# Mutating a minibinder against a lipocalin-like protein

The starting design was a minibinder of 63 residues, folded into three helices and set against a lipocalin-like domain-containing protein from Bacteroidales. All the structures and binding effects described here were computed, and none was measured in a laboratory.

The target: MKHMYFLLALLILFVGCEPSTGYTTPEQDNIISLLTNGIWLRQSTDEANTVEVLDSWKFEKNGKGSNRIERFEDNVKVYDETFYFQWAFTTESMAVIYILRQQTGEEFWQILALTNSTMKVRASIKDPVLNPGIEYSEWTYTHKNKED

The starting design: MRKSLADEIIEAIREAFGEKFTEEDFERIMEEYAPRFEDESSEEWRRFVAAFFELKRRYLRAQ

Predicted structure:
């Protein structure tokens, strides 16, 4: 069983070893530059404004990244953790980001909008191309430079 | 050329497993192999992911 998956993974790597030209368009370069420039922040709060959560994502051009989650209760920071991940696009159009954390599993972000200031995504735990009716969360992130 | 190789791999999977190779089997392959790219170049990771999802989607959509 595991050796069958090993052989199939080797075949997949063999396909990936052949030259490919699908990564060089100016539009693709622009999408990569927008995604990997700076930090993407989403802020949320409860109805009473007593809890604030800051959800920050940094995508690096090397296919790695970090997600920092900060939680404040009555303006006192009570949580601050950083999680690391690998990422890559799953299509030549760069419509879907694949995000993989070794301990928390995979997620898929379908990009609905990406500008120099705003990123809007649909996040799901299954491939939305294979599962078009899958339940998703819709999130909007605001761009921030590293130097607040 | 790369497309015909991908089609040959899909045909081989069907000959070996019929319809018993599922989305979960593809997920197990990714779980096994993704950690091996943490210290590799980003180009190898991107190529693997692109090839992986091309094969997975083409195979599963044909079912």
């Amino acid at each position: 069983m595991k050796h069958m998956y090993f052989l199939l993974a080797l075949l997949i790597l063999f396909v990936g070893c052949e030259p490919s030209t699908g990564y060089t368009t100016p539009e693709q370069d622009n999408i990569i530059s927008l995604l990997t420039n700076g930090i993407w922040l989403r802020q949320s709060t409860d109805e009473a404004n007593t809890v604030e959560v800051l959800d920050s994502w940094k995508f690096e051009k090397n296919g790695k990244g970090s997600n920092r989650i900060e939680r404040f209760e009555d303006n006192v920071k009570v949580y601050d953790e950083t999680f690391y991940f690998q990422w890559a696009f799953t299509t030549e159009s760069m419509a879907v980001i694949y995000i993989l954390r070794q301990q928390t599993g995979e997620e898929f972000w379908q990009i609905l909008a990406l500008t120099n200031s705003t990123m809007k995504v649909r996040a799901s735990i299954k491939d939305p191309v294979l599962n078009p009716g899958i339940e998703y969360s819709e999130w909007t992130y605001t761009h921030k430079n590293k130097e607040d | 050329m790369r497309k015909s190789l991908a089609d040959e791999i899909i045909e081989a999977i069907r000959e070996a497993f019929g319809e018993k190779f599922t989305e979960e089997d593809f997920e197990r392959i990714m779980e096994e192999y993704a950690p091996r790219f943490e210290d590799e170049s980003s180009e190898e990771w991107r190529r693997f992911v692109a090839a992986f999802f091309e094969l997975k989607r083409r195979y599963l959509r044909a079912q």

The binder sat against two regions. Residues from all three helices gathered around the target's hydrophobic N-terminal stretch, from M4 to G16. Helices 2 and 3 also lay across the target's strands and loops. There, binder W45 rested on target Q86, W87 and A88, binder F53 covered target T90, Y98 and F108, and binder R57 paired with target D127. Every mutation was made in the binder, and each mutant was built on the best design so far and compared with it.

1. The first mutant, R2F, E38Q and R46L, was predicted to bind more weakly. In helix 3, R46 had only grazed target K61, and the leucine settled against target A88. Position 38 kept its backbone hydrogen bond to target K64, while position 2 made no lasting contact either way. These contacts did not explain the decline, and the starting design stayed in place.

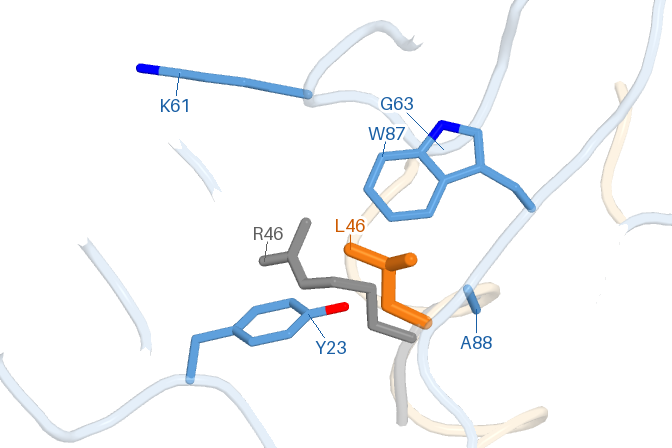
R46L near target K61, W87 and A88, with the old side chain gray, the new one orange and the target's residues blue. Only one of the repeated predictions is pictured each time, with dashes for its possible hydrogen bonds; the description keeps to bonds found in a majority of the models.

2. With D25L, E38G and S42Y, predicted binding was about the same. The leucine in helix 2 gave up a hydrogen bond to target Y5 but lay against both Y5 and L8, and the glycine lost the bond to target K64. In helix 3, the larger tyrosine reached target K61 as well as N62. Added packing may have offset the lost polar contacts. Nothing was carried forward.

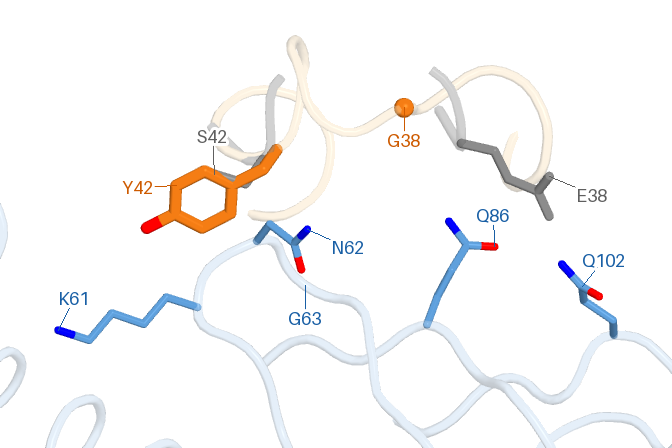
S42Y and E38G, with target K61, N62, G63, Q86 and Q102.

3. Next came F21K, F52K and F53Y, which were predicted to weaken binding greatly. Binder F21, in a loop, had touched target Y5 and L8. In helix 3, F52 had touched target I12, and F53 the patch around target Y98. The mutant could not be placed reliably, so its contacts were unknown. Putting two charges at hydrophobic positions was a plausible cause, though the tyrosine's part could not be separated out.

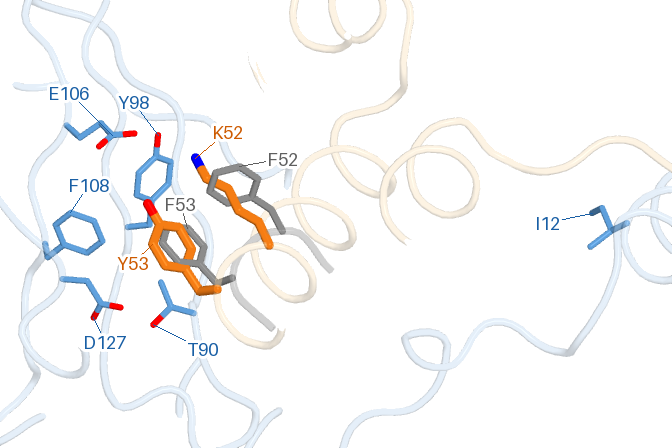
F53Y and F52K, with target I12, T90, Y98 and F108.

4. F21Y, F37L and R57A together made the modelled interface deteriorate. From helix 3, R57 had hydrogen-bonded to the backbone and side chain of target T90 and formed a salt bridge with D127. Alanine could do neither and touched only target L130. The binder shifted, and its positions 21 and 37 left the target's N-terminal stretch, so losses in either region could have mattered.

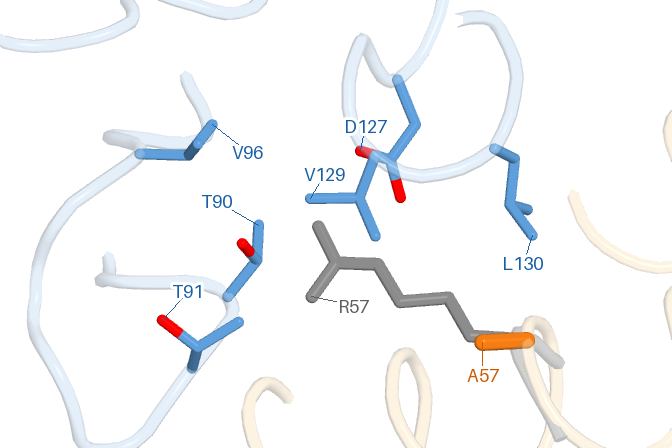
R57A among target T90, D127, V129 and L130.

5. The mutant carrying F21L, F48Y and V49Q was predicted to bind far more weakly. Position 21 lost its contacts, and in helix 3, position 48 moved from target I12 and L13 to V15 as the binder shifted. The glutamine kept valine's contact with target A88 and also reached Y98. Polar groups may have suited these largely hydrophobic surroundings poorly.

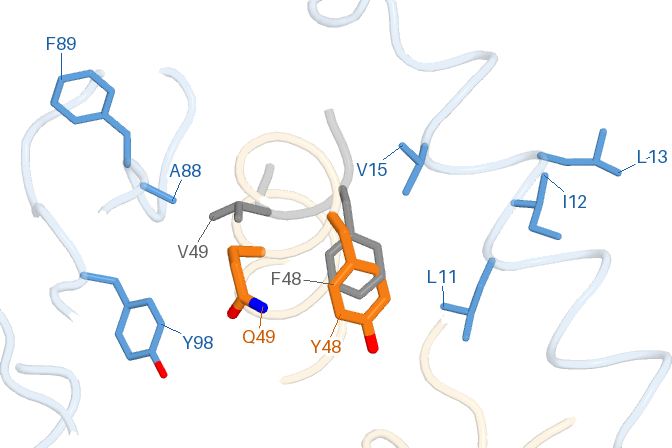
V49Q and F48Y, with target I12, L13, V15, A88 and Y98.

6. Y33L, P35Y and F53M left predicted binding essentially unchanged. Methionine covered the same target residues as F53 had, namely T90, Y98 and F108, suggesting that a flexible hydrophobic chain could stand in for the ring. In helix 2, position 33 kept target A9 but lost F6, and position 35 remained out of steady contact. The starting design was still the best design so far.

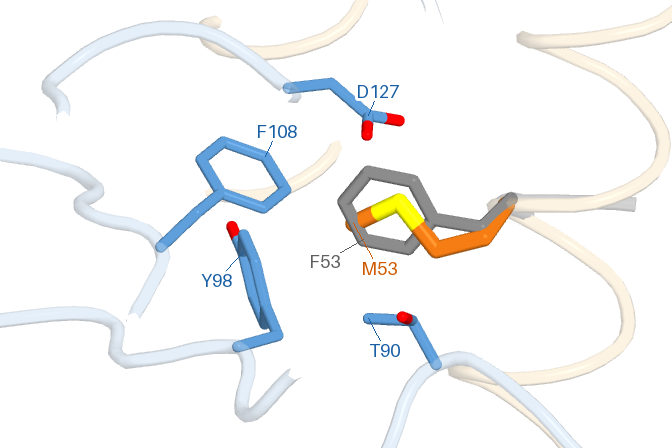
F53M beside target T90, Y98, F108 and D127.

7. Combining F17M, W45F and R57E was predicted to diminish binding sharply. Phenylalanine lacks tryptophan's ring NH, and position 45 lost its hydrogen bond to the backbone of target W87, along with its contact with A88. Glutamate at 57 put a negative charge beside target D127, probably turning attraction into repulsion. Binder loop residue 17 also let go of target M4, and the whole binder moved.

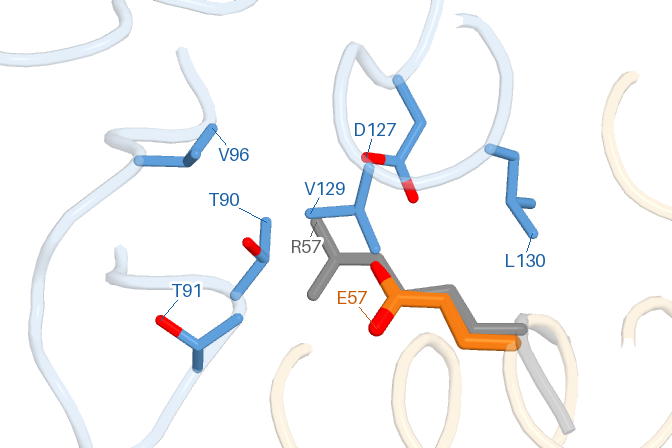
R57E among target T90, D127, V129 and L130.

8. For E23D, Y33G and E38T, all in helix 2, the prediction was much weaker binding. Binder E23 had hydrogen-bonded to target N131, Y33 had rested on target F6 and A9, and E38 had made a backbone bond with target K64. No dependable arrangement emerged for this mutant. Glycine and threonine both tend to destabilize helices, which offered one possible explanation.

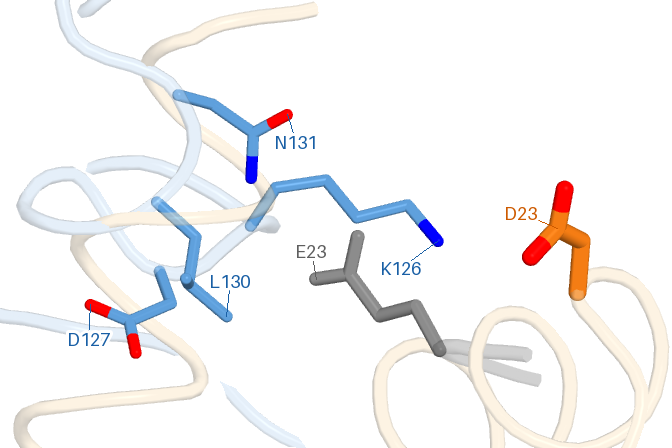
E23D, overlaid on the earlier design's pose, with target K126, D127, L130 and N131.

9. R2N, M30V and R46L were predicted to weaken binding. In helix 2, methionine had spanned target Y98 and L100, whereas the shorter valine reached only Y98. Leucine at 46 again met target A88. Both mutants containing R46L had now fared worse, hinting that leucine was a poor fit there, although other mutations accompanied it each time.

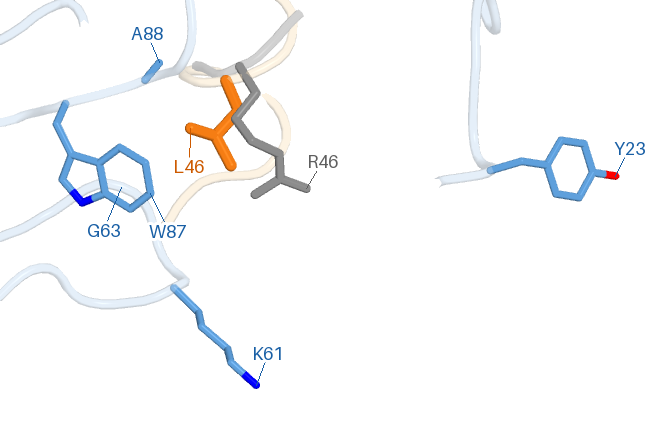
R46L with target Y23, K61, G63, W87 and A88.

10. With I9K, Y33D and R47Q, the modelled interface deteriorated. In helix 1, isoleucine had lain against target L11 and V15, and the lysine met V15 and G16 instead. Aspartate at 33 lost target F6, and glutamine at 47 lost target G16. Bringing charges up to such a greasy stretch may have cost more than binder F37 recovered through new contacts with target K64 and Q86.

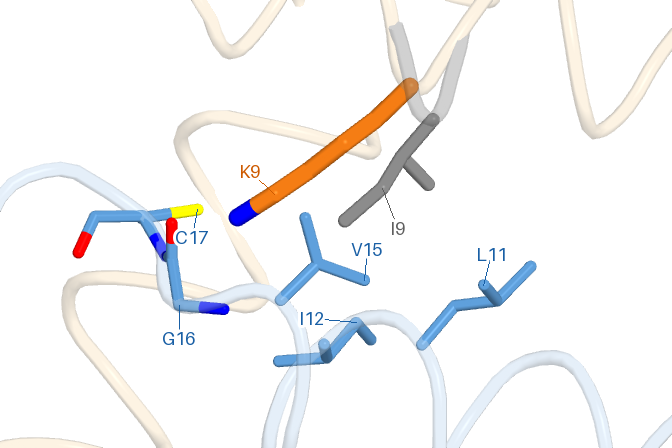
I9K beside target L11, I12, V15 and G16.

11. R2E, R46Q and E54R made little difference to predicted binding. In helix 3, the glutamine leaned on target F89 and hydrogen-bonded to its backbone, while the new arginine formed a salt bridge with target E18. Position 2 stayed free. Elsewhere, binder R28 and R47 lost their contacts, perhaps cancelling those gains, and the starting design was retained.

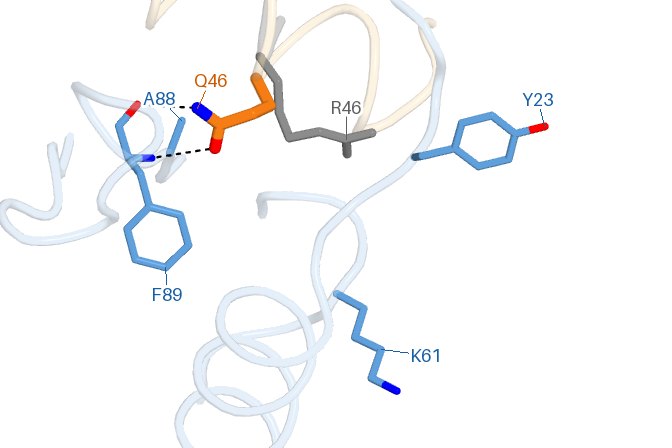
R46Q with target Y23, K61, A88 and F89.

12. The mutant with F21L, M30Q and F37I was predicted to bind much more weakly. Glutamine at 30 traded methionine's packing against target Y98 and L100 for hydrogen bonds to Y98 and E106. Positions 21 and 37, without their rings, lost the target's N-terminal stretch, and the binder shifted. The new hydrogen bonds apparently could not make up for the lost hydrophobic contact.

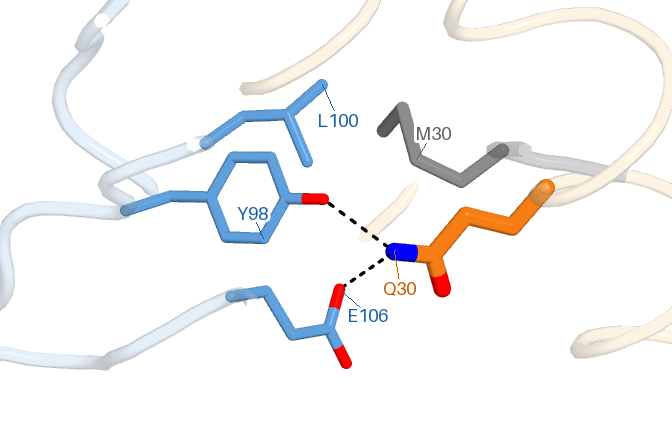
M30Q beside target Y98, L100 and E106.

13. R2E, A50L and A51E were predicted to strengthen binding. In helix 3, alanine at 50 had made no lasting contact, but leucine reached the target loop of T90, T91 and E92. Position 51 lost target V15, and position 2 still had no partner. The binder shifted, with helix 1 giving up target L11, F14 and V15. The leucine's new packing seemed the likeliest benefit, though it was never tested alone. All three mutations were carried forward in the new best design so far.

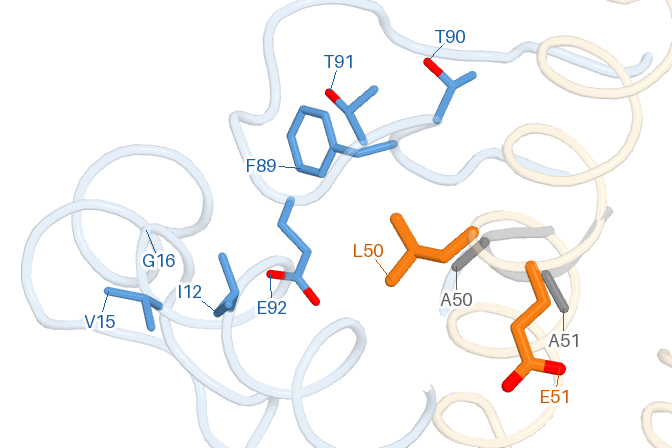
A50L and A51E, with target V15, T90, T91 and E92.

14. On that background, E23S, R57K and L60R were predicted to weaken binding severely. The original residues had all held one target loop: E23 at target N131, R57 at target D127, V129 and L130, and L60 at target L130. The mutant had no trustworthy placement. Lysine kept the positive charge, but it may have been unable to reproduce arginine's hydrogen bonds to target T90, and the other two mutations could also have contributed.

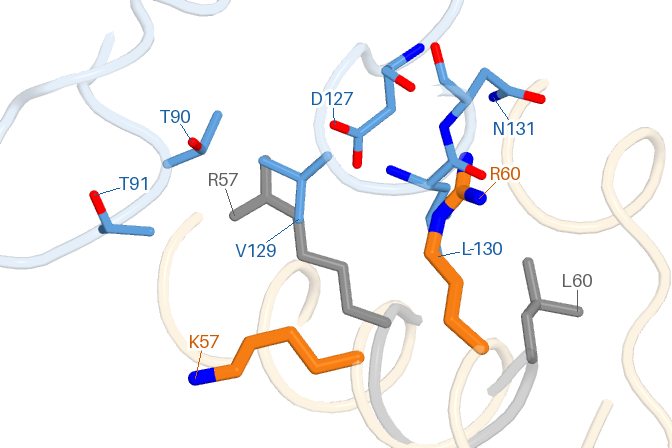
R57K and L60R, overlaid on the earlier design's pose, with target T90, D127, V129 and L130.

15. After E38M, W45F and L50F, the modelled interface deteriorated markedly. Position 45 again lost its hydrogen bond to target W87, this time while keeping its packing. Phenylalanine at 50 touched target T91 and E92 but no longer T90. Methionine at 38 engaged target K64 and Q86, yet the binder shifted and its A34 lost a backbone bond to target Q86. The repeated decline with W45F suggested that tryptophan's hydrogen bond mattered.

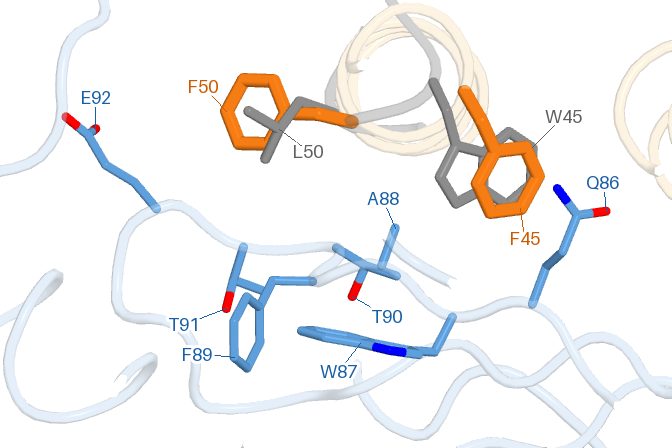
W45F and L50F along target Q86 through E92.

16. E23H, L50H and R61I were predicted to diminish binding greatly. Histidine at 23 lost the hydrogen bond to target N131, and histidine at 50 lost the target loop from T90 to E92. Position 61, late in helix 3, had only brushed target V129 and L130 and now made no steady contact. The binder moved, plausibly because two of its footholds had gone at once.

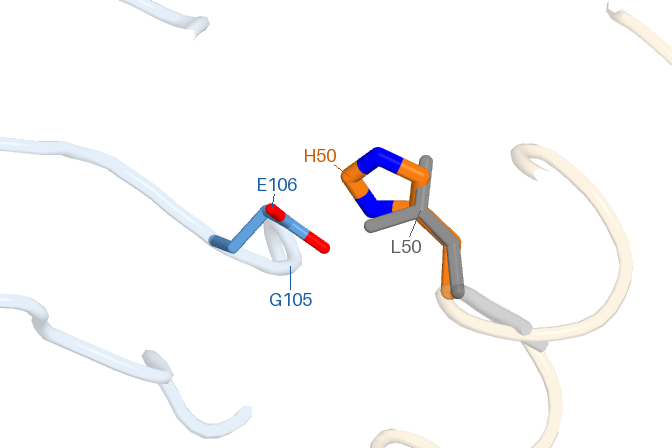
L50H, with the old binder overlaid on the new pose, and target G105 and E106.

17. The mutant with M1H, E27A and E31F was predicted to bind more tightly. In helix 2, E31 had scarcely reached target G105, whereas phenylalanine lay against target L100, Q102 and G105 and made a backbone hydrogen bond with Q102. Alanine at 27 gave up a salt bridge to target K126 but also removed a negative charge near target E106. Position 1 made no lasting contact. Better packing, less repulsion or both could have been responsible. This became the best design so far, with all three mutations kept.

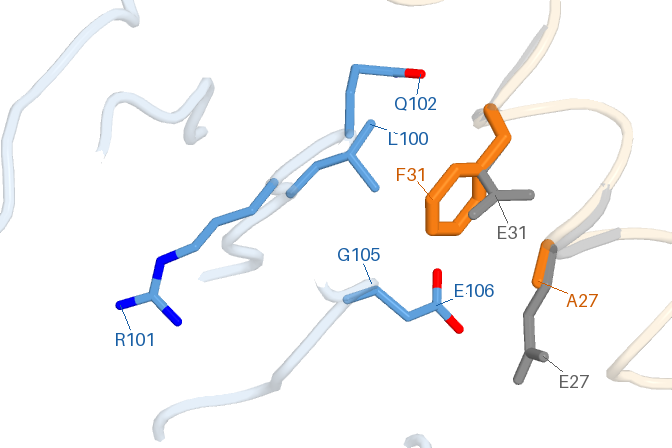
E31F and E27A, with the old binder overlaid on the new pose, and target L100, Q102, G105 and E106.

18. With E8R, I13L and S42G, predicted binding held roughly level. Neither helix 1 position, 8 or 13, had a steady partner before or after, and glycine at 42 loosened the contact with target N62. The binder shifted and its L5 regained target F14. The serine side chain therefore seemed dispensable, but these mutations were not kept.

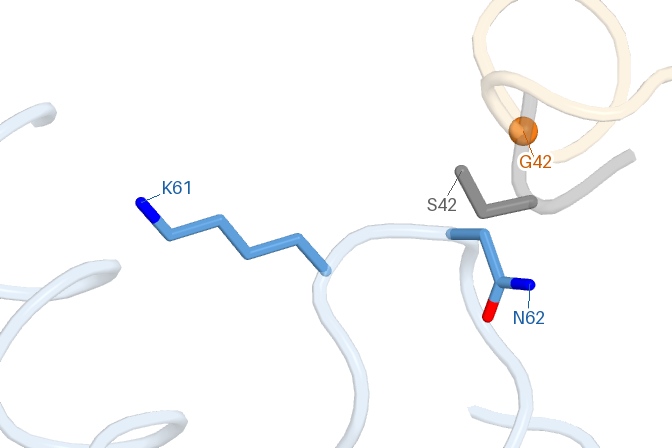
S42G beside target K61 and N62.

19. E38L, R46Q and Y59H produced no appreciable change in predicted binding. Leucine settled against target K64 and Q86, where glutamate had only skimmed K64. Position 46 exchanged a hydrogen bond to the backbone of target G22 for one to that of F89, and position 59 stayed clear. Binder E23 lost its bond to target D127, so the trades may have balanced. This mutant was set aside too.

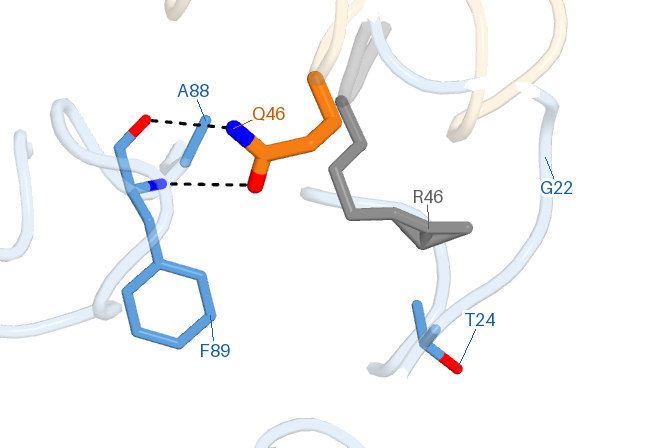
R46Q with target G22, T24, A88 and F89.

The best design overall was mutant 17, which carried M1H, R2E, E27A, E31F, A50L and A51E. It was predicted to bind more tightly than the starting design, and its interface was modelled with confidence.

Its sequence: HEKSLADEIIEAIREAFGEKFTEEDFARIMFEYAPRFEDESSEEWRRFVLEFFELKRRYLRAQ

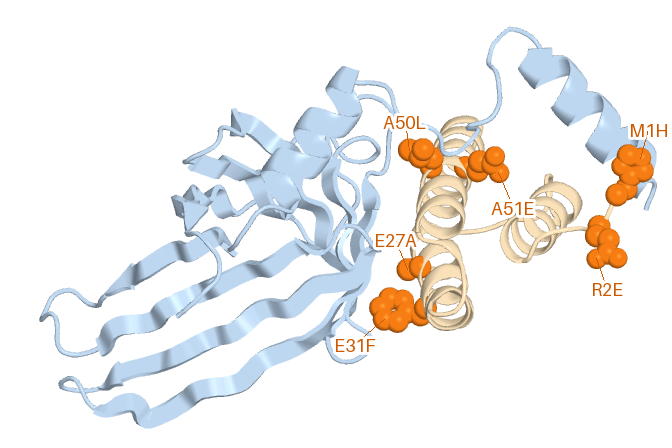
The whole final complex, with the target pale blue, the binder pale orange and the side chains that differ from the start as orange spheres.

So what did this target want from a binder? The predictions favored a grip on its strands and neighbouring loops through helices 2 and 3. The final design had no steady contact with the target's hydrophobic N-terminal stretch. Because mutations always came in threes, the preferences at individual positions remained inferences.

In helix 3, the predictions favored tryptophan at 45, to pack and to donate a hydrogen bond to target W87, and arginine at 57, to link target T90 and D127. They also favored hydrophobic side chains along that helix: valine at 49 against target A88, leucine at 50 against target T90 to E92, and phenylalanine or methionine at 53 over target Y98 and F108. In helix 2, the favored set was glutamate at 23 for hydrogen bonds to target D127 and N131, alanine at 27 near the acidic target E106, methionine at 30 against target Y98, and phenylalanine at 31 against target L100 and Q102.

Binder positions 38 and 42 tolerated quite different side chains, and 46 accepted glutamine. The changes to avoid, as far as the predictions went, were replacing E23, M30, W45 or R57, putting leucine at 46, and exchanging the leucine at 50 for phenylalanine or histidine.